Researcher: Which surface of the dirigent protein from Sinopodophyllum hexandrum does this nanobody cover?

The target sequence is: PRQKLKQRIPCKQLVLYFHDVVYNGHNKANATASIVGAPQGADLVKLAGENHFGNVVVFDDPITLDNNFHSPPVGRAQGLYVYDKKDTFHSWLSFSFTLNTTMHQGTLIFMGADPILIKNRDITVVGGTGDFFMARGIATIATDSYEGEVYFRLKVDIKLYECW

The starting binder is: QVQLVESGGGLVQAGGSLRLSCAASGSISDIIRIGWYRQAPGKQRELVAAILMFGSREYADSVKGRFTISRGNAKNTVYLQMNSLSVEDTAVYYCAAKGFADDEEDTNLNNEDYWGQGTQVTVSS

Here is the predicted structure of the unmutated complex.
């Protein structure tokens, strides 16, 4: 007999925000993200619309429970995204959340394609540590808000389907 | 929903300058591209200039070097600085914007979701 499909009810769900402040040559004290690989002559503050194929951005972003950048952080989002499509704005994400709250202490690891112009896009939770030991799941990312060419707030709806 | 309101149009002599403003309101964090189109009498509407959400700017070949698109400090306002105007720039200028797509078919950046009512620019010789 064929194994029944697992139900679509997550064993854990979290909604978190992380805040990307891209370095623009003038905001060193506040920046959380920087372009570390780009074609020669690229404008380090203009990512969209030029299909910056091959640009690599690293980040160390605060995580908050609500959508307020000034709320006390509950952890850090750290990793990279690589612009990996020539004809549109698209990236590959590889990053972690490190959480240290009264409810959760541990890491979650995310990987996947980010078709940035889509409102809600899914990436995978490929693992975790601590309170998220061996986690597996799906995270839905949305660009919740942005300001100019520098600040981007990402809403991440995390649904875990393997919880230990 | 996004609402767009233009201002700054008017009559100007050839060689002169005008600055158009577009005030956006509503769900403005949903916008991935905002900019300006124009339509002269008897002609098709054409893109003039646009800013994408990550800062890239687009210009029609006919306005490069003369027109500059920018955002205001308030972030809900987009400006079009028009210098060295000629009679050929006479048109109704429209602010237009595109929001985030629901799927890949909706990512065409030339298919704007929101339009203002337009502001007349008339360049006299």
């Amino acid at each position: 007999p064929r194994q029944k499909l697992k139900q679509r009810i997550p064993c854990k769900q979290l909604v978190l925000y992380f805040h990307d402040v891209v370095y623009n040559g003038h905001n060193k004290a506040n920046a959380t993200a920087s372009i570390v690989g780009a074609p020669q002559g690229a404008d380090l503050v203009k990512l969209a619309g030029e299909n910056h194929f091959g640009n690599v951005v690293v980040f160390d972003d605060p995580i908050t429970l609500d959508n307020n950048f000034h709320s006390p952080p509950v952890g850090r989002a750290q990793g990279l995204y690589v612009y990996d499509k020539k004809d549109t704005f698209h990236s590959w994400l590889s990053f972690s959340f490190t959480l240290n709250t009264t409810m959760h202490q541990g890491t979650l690891i995310f990987m996947g394609a980010d078709p940035i112009l889509i409102k809600n896009r899914d990436i995978t939770v490929v693992g975790g540590t601590g309170d998220f030991f061996m986690a597996r799941g799906i995270a839905t990312i949305a660009t919740d808000s942005y300001e100019g060419e520098v600040y981007f707030r990402l809403k991440v709806d995390i649904k875990l389907y393997e919880c230990w | 929903q996004v609402q767009l309101v233009e201002s700054g149009g008017g009559l100007v002599q050839a060689g002169g300058s005008l600055r158009l403003s577009c005030a956006a309101s509503g769900s403005i964090s949903d916008i991935i591209r905002i900019g300006w189109y124009r339509q002269a009498p008897g002609k098709q509407r054409e893109l003039v200039a646009a800013i994408l959400m990550f800062g890239s700017r687009e210009y029609a070949d006919s306005v490069k070097g003369r027109f500059t698109i920018s955002r205001g400090n308030a972030k809900n306002t987009v400006y079009l600085q028009m210098n060295s105007l000629s009679v050929e720039d006479t048109a109704v200028y429209y602010c237009a914007a595109k929001g985030f797509a629901d799927d890949e078919e909706d990512t065409n950046l030339n298919n704007e979701d929101y339009w203002g009512q337009g502001t007349q620019v008339t360049v006299s010789s």

Modeller: A patch of strands and loops mixing hydrophobic side chains, including Phe89, Leu117 and Phe152, with charged ones such as Lys119 and Glu149. Numbering is sequential along each chain, with no antibody scheme. Every structure and effect here comes from comparing computed models, not from measurement.

Researcher: The starting binder is the reference until a mutant beats it. Its CDR2 residue Phe54 rests against target Phe89, Ile116 and Phe152. Weaker or stronger with Phe54Val?

Modeller: Neither, by prediction, so the reference stays. Valine keeps target Phe89 and reaches His52 while losing the other two. Small gains elsewhere may compensate for the missing ring.

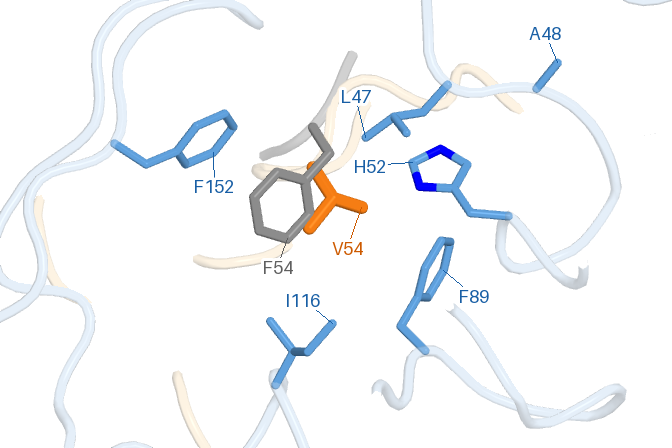
Phe54Val near target His52, Phe89 and Phe152, with the old side chain gray, the new one orange and target residues blue. In every panel, a dashed line is a polar contact in that particular model; the text follows the consensus of the predictions, so the two can differ.

Researcher: In CDR3, Ala101 bonds backbone to backbone with target Leu117 and Lys119, and Thr107 grazes target Leu117 and Ile118. Explain what Phe54Leu, Ala101Ser and Thr107Pro do together.

Modeller: They leave predicted binding unchanged and are dropped. Leucine retains target Phe89 and Phe152, while proline finds no stable partner. Serine keeps both backbone bonds, which need no particular side chain.

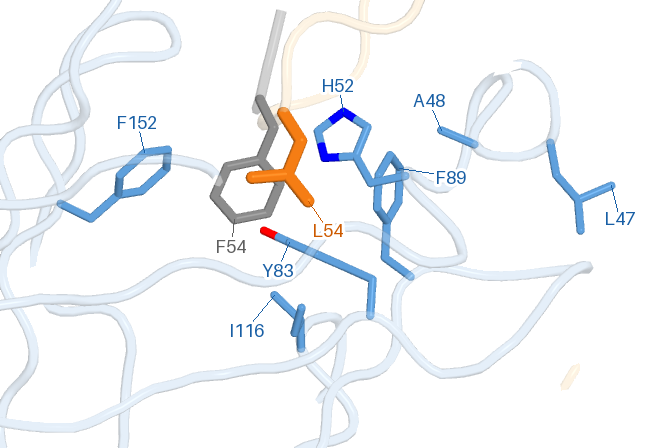
Phe54Leu among target Phe89, Ile116 and Phe152.

Researcher: Ser29 in CDR1 touches and hydrogen-bonds to target Ser145. Is Ser29Asn with Phe54Leu and Thr107Pro an upgrade?

Modeller: Yes, a slight predicted upgrade, and the new reference. Asparagine keeps those contacts. Leucine meets target His52, Phe89 and Phe152, its backbone bonding to His52, and proline settles against target Leu117 and Ile118. The added packing may help, but no swap earns individual credit.

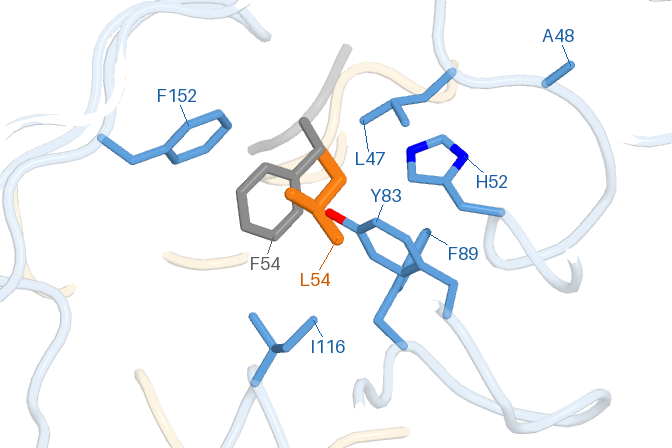
Phe54Leu beside target His52, Phe89 and Phe152.

Researcher: Asn108 in CDR3 now hydrogen-bonds to target Thr88. Does Asn108Ser reduce affinity?

Modeller: Yes, predicted affinity decreases, so asparagine stays. Serine only brushes target Asp87 and Thr88. It may be too short to bond there, though contacts also shift elsewhere, leaving the cause uncertain.

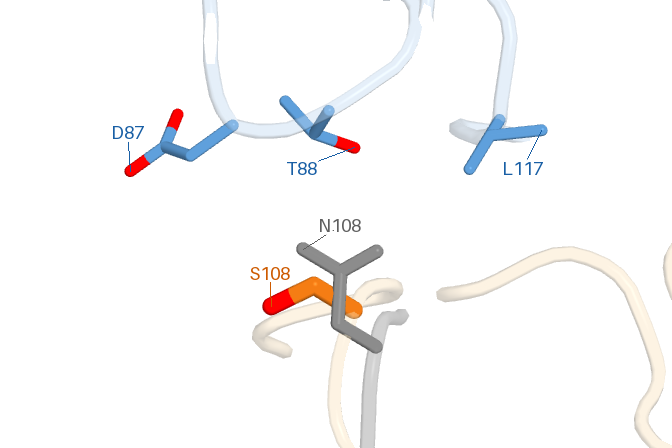
Asn108Ser near target Asp87 and Thr88.

Researcher: Binder Phe100 lies against target Leu117, Lys119 and Thr143, and binder Asp102 skims target Ile118. Is binding lower or higher after Phe100Val and Asp102Ala, together with Asn29Leu and Pro107Leu?

Modeller: Far lower in the prediction, and the mutant is discarded. It cannot be placed reliably on the target, so its contacts are unknown. Losing the broad aromatic face in CDR3 is a plausible cause, but four swaps come together.

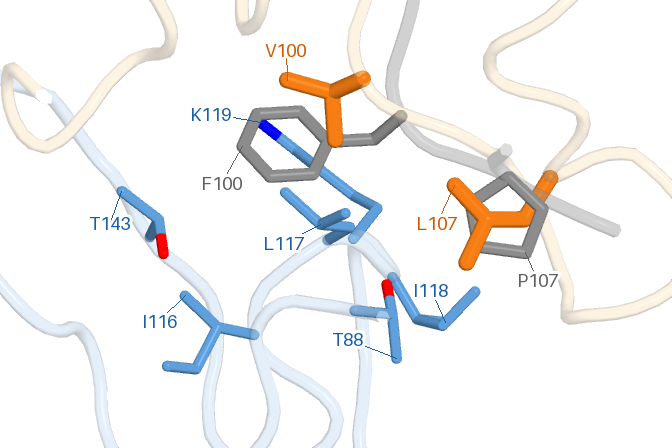
Phe100Val and Pro107Leu with target Leu117, Ile118, Lys119 and Thr143.

Researcher: Binder Leu54 touches target His52, Phe89 and Phe152. True or false: Leu54Ala and the reference bind about equally?

Modeller: True, as modelled, and leucine stays. Alanine keeps the backbone bond to target His52 and the contact with Phe89. Binder Met53 picks up target Phe89 and Ile116, perhaps covering for its smaller neighbour.

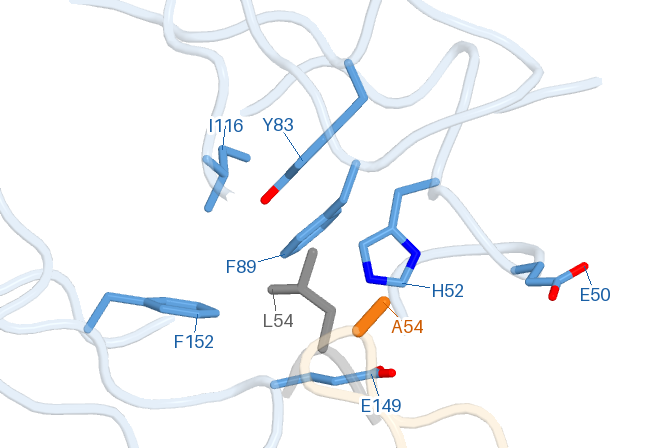
Leu54Ala near target His52, Phe89 and Phe152.

Researcher: Binder Pro107 sits on target Leu117 and Ile118. Weaker or stronger with Pro107Ile?

Modeller: Neither is predicted, so proline remains. Isoleucine covers the same pair, suggesting that either nonpolar shape suits them. Binder Asn108 loses its bond to target Thr88 without evident cost, so that bond alone hardly explains Asn108Ser.

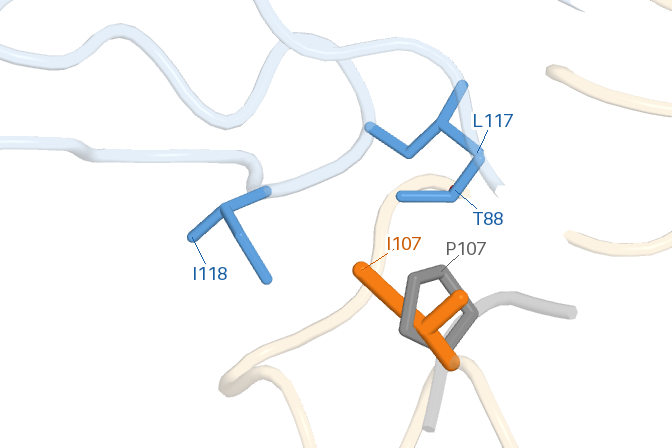
Pro107Ile beside target Leu117 and Ile118.

Researcher: Met53 in CDR2 contacts target Thr143, Tyr146 and Phe152. Explain what Met53Phe does alongside Asn29Ser and Asp102Glu, at the positions facing target Ser145 and Ile118.

Modeller: Computed binding is unchanged, and so is the reference. The ring meets target Ile116, Leu117, Tyr146 and Phe152, serine keeps the hydrogen bond, and glutamate stays peripheral. Binder Arg57 gains a salt bridge to target Glu149 while binder Asp30 loses one to target Lys119, so the changes may cancel.

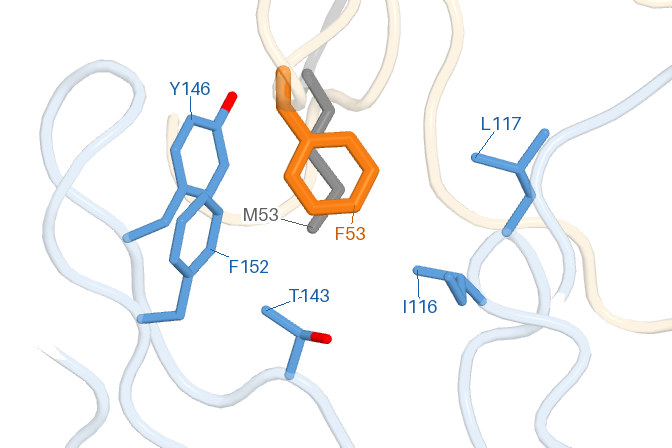
Met53Phe among target Ile116, Leu117, Tyr146 and Phe152.

Researcher: Leu52 in CDR2 leans on target Phe89. Is Leu52Met an upgrade?

Modeller: Yes, a predicted upgrade that becomes the reference. Methionine touches both Phe89 and Leu117 on the target, probably because its unbranched, flexible chain reaches farther. Binder Arg57 also pairs with target Glu149, and framework Lys75 bonds to target Ser145.

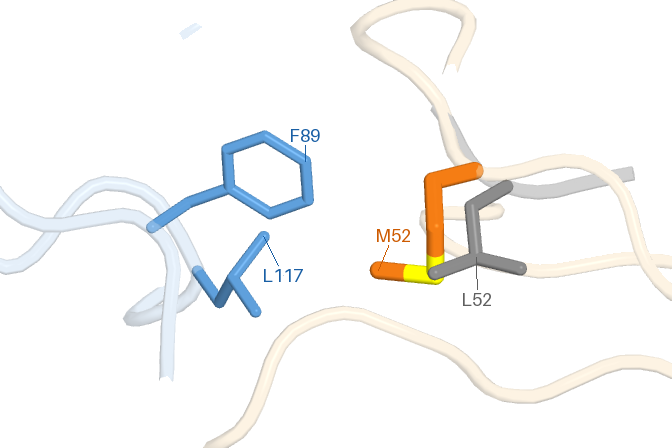
Leu52Met with target Phe89 and Leu117.

Researcher: Take Asn29Phe, Arg57Leu, Asp103Ser and Pro107Ile. On the target, the old residues respectively bond to Ser145, pair with Glu149, graze Ile118 and rest on Leu117. Does this reduce affinity?

Modeller: No, predicted affinity seems steady, and the reference holds. Phenylalanine, leucine and serine make only glancing contacts, while isoleucine keeps target Leu117. Extra packing by binder Met53 and Ser56 may offset the lost hydrogen bond and salt bridge.

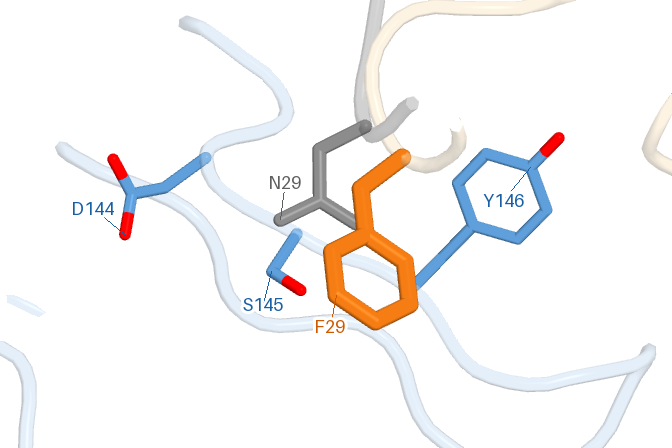
Asn29Phe near target Ser145 and Tyr146.

Researcher: Consider Met52Tyr, Met53Leu, Phe100Trp and Asp102Trp. The methionines cover target Phe89, Leu117 and Tyr146, the phenylalanine covers target Leu117, Lys119 and Thr143, and the aspartate skims target Ile118. Is binding lower or higher?

Modeller: Far lower, by prediction, so none is kept. Tyrosine holds target Phe89 but loses Leu117, and leucine keeps target Tyr146. Both tryptophans add contacts, yet binder Arg57 ends up near the like-charged target Lys46. The bulky rings may disturb the fit, though no single culprit emerges.

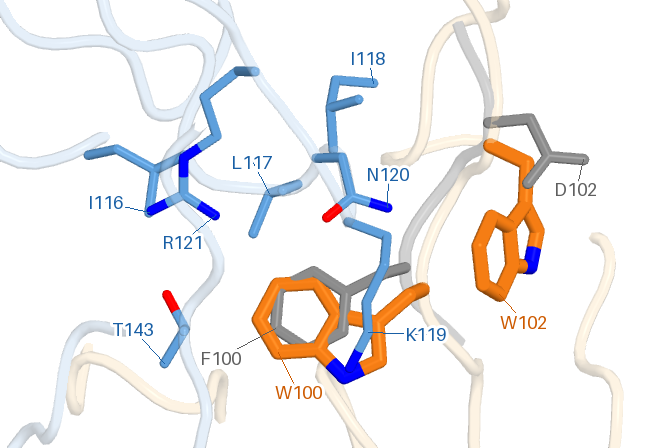
Phe100Trp and Asp102Trp near target Leu117, Ile118, Lys119 and Thr143.

Researcher: Binder Asn29 hydrogen-bonds to target Ser145. Weaker or stronger with Asn29Trp alone?

Modeller: Slightly weaker as modelled, so asparagine stays. Tryptophan still touches target Ser145, but neither it nor binder Lys75 bonds there. A small polar residue may suit this spot, though only mildly, since the mutant carrying phenylalanine holds level.

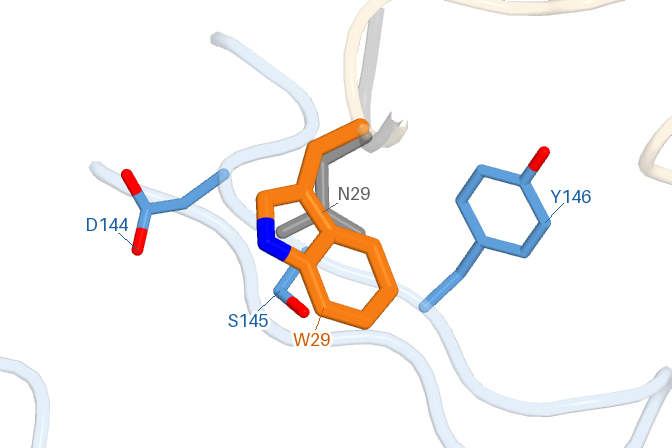
Asn29Trp beside target Asp144, Ser145 and Tyr146.

Researcher: Explain what Met52Leu, Leu54Phe, Arg57Leu and Glu112Tyr do. On the target, the methionine spans Phe89 and Leu117, the leucine touches Phe89, Ile116 and Phe152, and the arginine pairs with Glu149. The CDR3 glutamate has no regular partner.

Modeller: They impair predicted binding and are dropped. Phenylalanine packs widely but loses the backbone bond to target His52, and the other three make no lasting contact. Giving up the methionine's reach probably contributes, given its benefit alone.

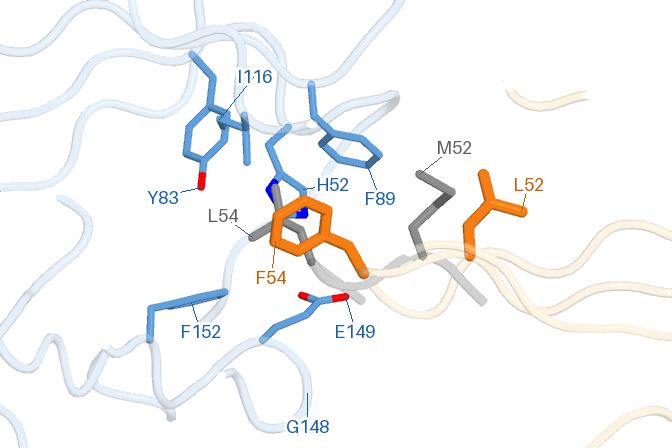
Leu54Phe and Met52Leu with target His52, Phe89, Ile116 and Phe152.

Researcher: Ile32 in CDR1 presses against target Leu117. Is Ile32Ser an upgrade?

Modeller: No, a predicted downgrade, so isoleucine remains. Serine scarcely reaches target Leu117 and Tyr146. Binder Met52 also loses both its partners, and binder Leu54 loses target Phe89, suggesting that isoleucine supports a whole hydrophobic cluster.

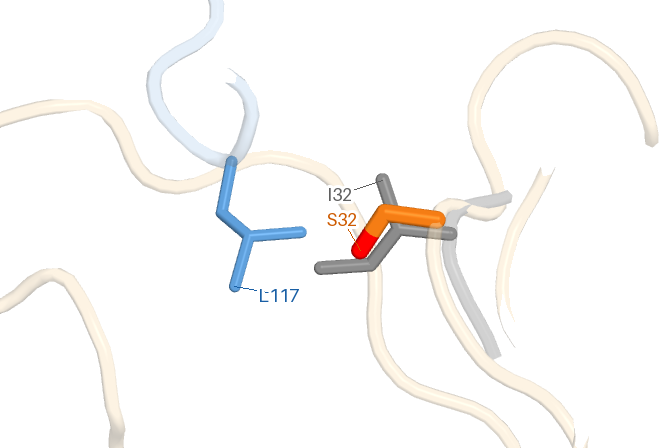
Ile32Ser beside target Leu117.

Researcher: Binder Asp102 only brushes target Ile118. Does Asp102Leu reduce affinity?

Modeller: No, computed affinity seems steady, and the reference stands. Leucine merely grazes target Ile118 and Lys119. This position probably lies too far out for a hydrophobic side chain to bury much surface.

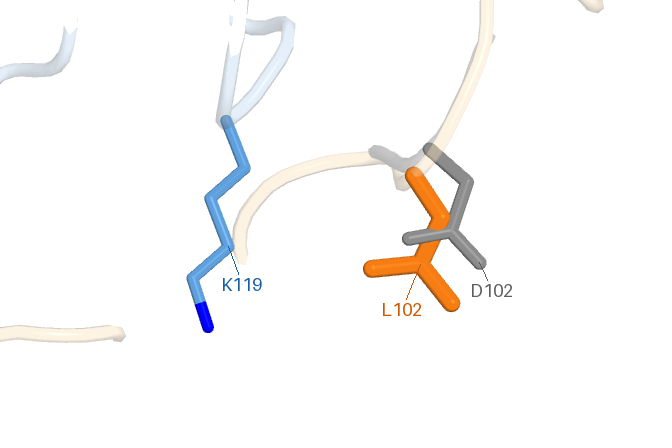
Asp102Leu near target Lys119.

Researcher: In CDR3, Ala101 has its backbone bonds to target Leu117 and Lys119, and Asn108 bonds to the backbone of target Asp87. Binder Glu104 and Asn110 lack steady partners. Is binding lower or higher after Ala101Ser, Glu104Asp, Asn108Asp and Asn110Asp?

Modeller: Higher in the prediction, making this the reference. Serine keeps both backbone bonds and adds packing against target Ile118, which binder Asp104 just skims. The other new aspartates have no consistent contact. Added negative charge might suit the target's nearby lysines, but the contacts explain little, and Ala101Ser also appears in an earlier neutral mutant.

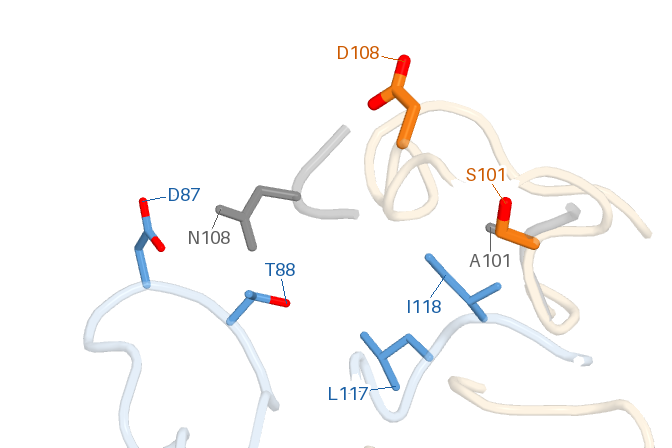
Ala101Ser and Asn108Asp with target Asp87, Thr88, Leu117 and Ile118.

Researcher: Take Asn29Ser, Leu54Phe, Asp104Glu and Pro107Ile. On the target, the old residues respectively bond to Ser145, cover the Phe89 patch, skim Ile118 and touch Leu117. True or false: this mutant and the reference bind about equally?

Modeller: False; it is predicted to bind worse and is set aside. Serine keeps its hydrogen bond, glutamate gains a salt bridge to target Lys85, and isoleucine adds target Ile118. However, phenylalanine loses target Ile116 and the His52 bond, and binder Met52 leaves target Leu117. Those CDR2 losses may outweigh the gains.

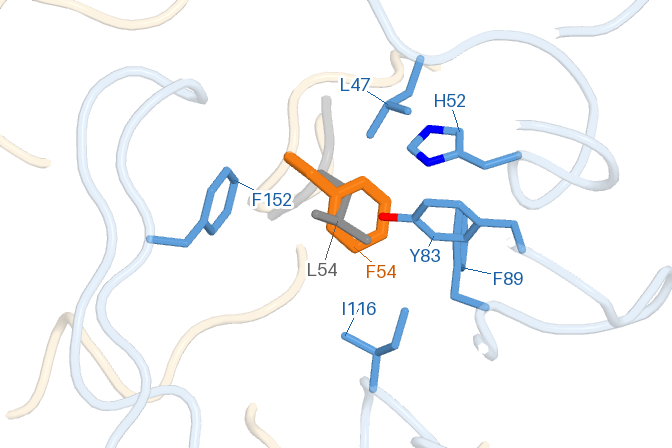
Leu54Phe among target His52, Phe89, Ile116 and Phe152.

Researcher: The backbone of Ile31 in CDR1 bonds to target Tyr146. Binder Glu105 and Asp106 lightly touch target Ile118, the aspartate also grazing target Lys85, Thr88 and Pro115. Weaker or stronger with Ile31Lys, Glu105Met and Asp106Asn?

Modeller: Far weaker, as predicted, so the reference stays. Lysine keeps the backbone bond, but methionine and asparagine find no stable partners. Binder Asn29 moves from target Ser145 to Tyr146, and binder Asp30 loses its salt bridge to target Lys119. Each swap makes the binder more positive, which may be unfavorable near the target's lysines.

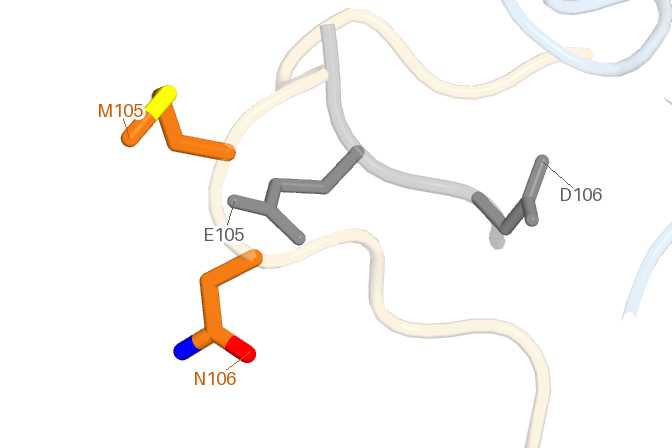
Asp106Asn and Glu105Met, with the old binder laid onto the new pose and no target residue close enough to draw.

Researcher: Which design comes out best overall?

Modeller: The current reference, predicted to bind far better than the start, with a confidently modelled interface. It carries Ser29Asn, Leu52Met, Phe54Leu, Ala101Ser, Glu104Asp, Thr107Pro, Asn108Asp and Asn110Asp.

Its sequence is: QVQLVESGGGLVQAGGSLRLSCAASGSINDIIRIGWYRQAPGKQRELVAAIMMLGSREYADSVKGRFTISRGNAKNTVYLQMNSLSVEDTAVYYCAAKGFSDDDEDPDLDNEDYWGQGTQVTVSS

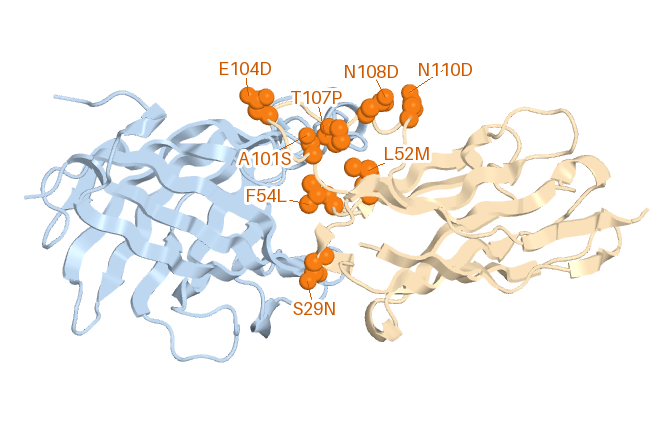
The whole final complex, with the target pale blue, the binder pale orange and side chains that differ from the start as orange spheres.

Researcher: What does this target want from a binder?

Modeller: The predictions favor hydrophobic cover over target Phe89 and Leu117. Binder Ile32 and the flexible Met52 have the clearest support, each from a single swap. Binder Phe100 covers target Leu117, Ile118, Lys119 and Thr143 and looks worth keeping, although its replacements come only in combinations. Binder positions 53, 54 and 107 accept more than one nonpolar shape, and position 102 tolerates an acid or leucine.

Around that core, the favored design bonds through the backbone of binder residues 31, 54 and 101. It places a small polar side chain at position 29 and pairs binder Asp30 with target Lys119, and binder Arg57 and Arg71 with target Glu149. Its CDR3 is strongly acidic, though the benefit of that charge is an inference.

The predictions argue against serine at binder position 32, several bulky rings added at once, and combined swaps that strip acids from CDR3 while adding positive charge to CDR1.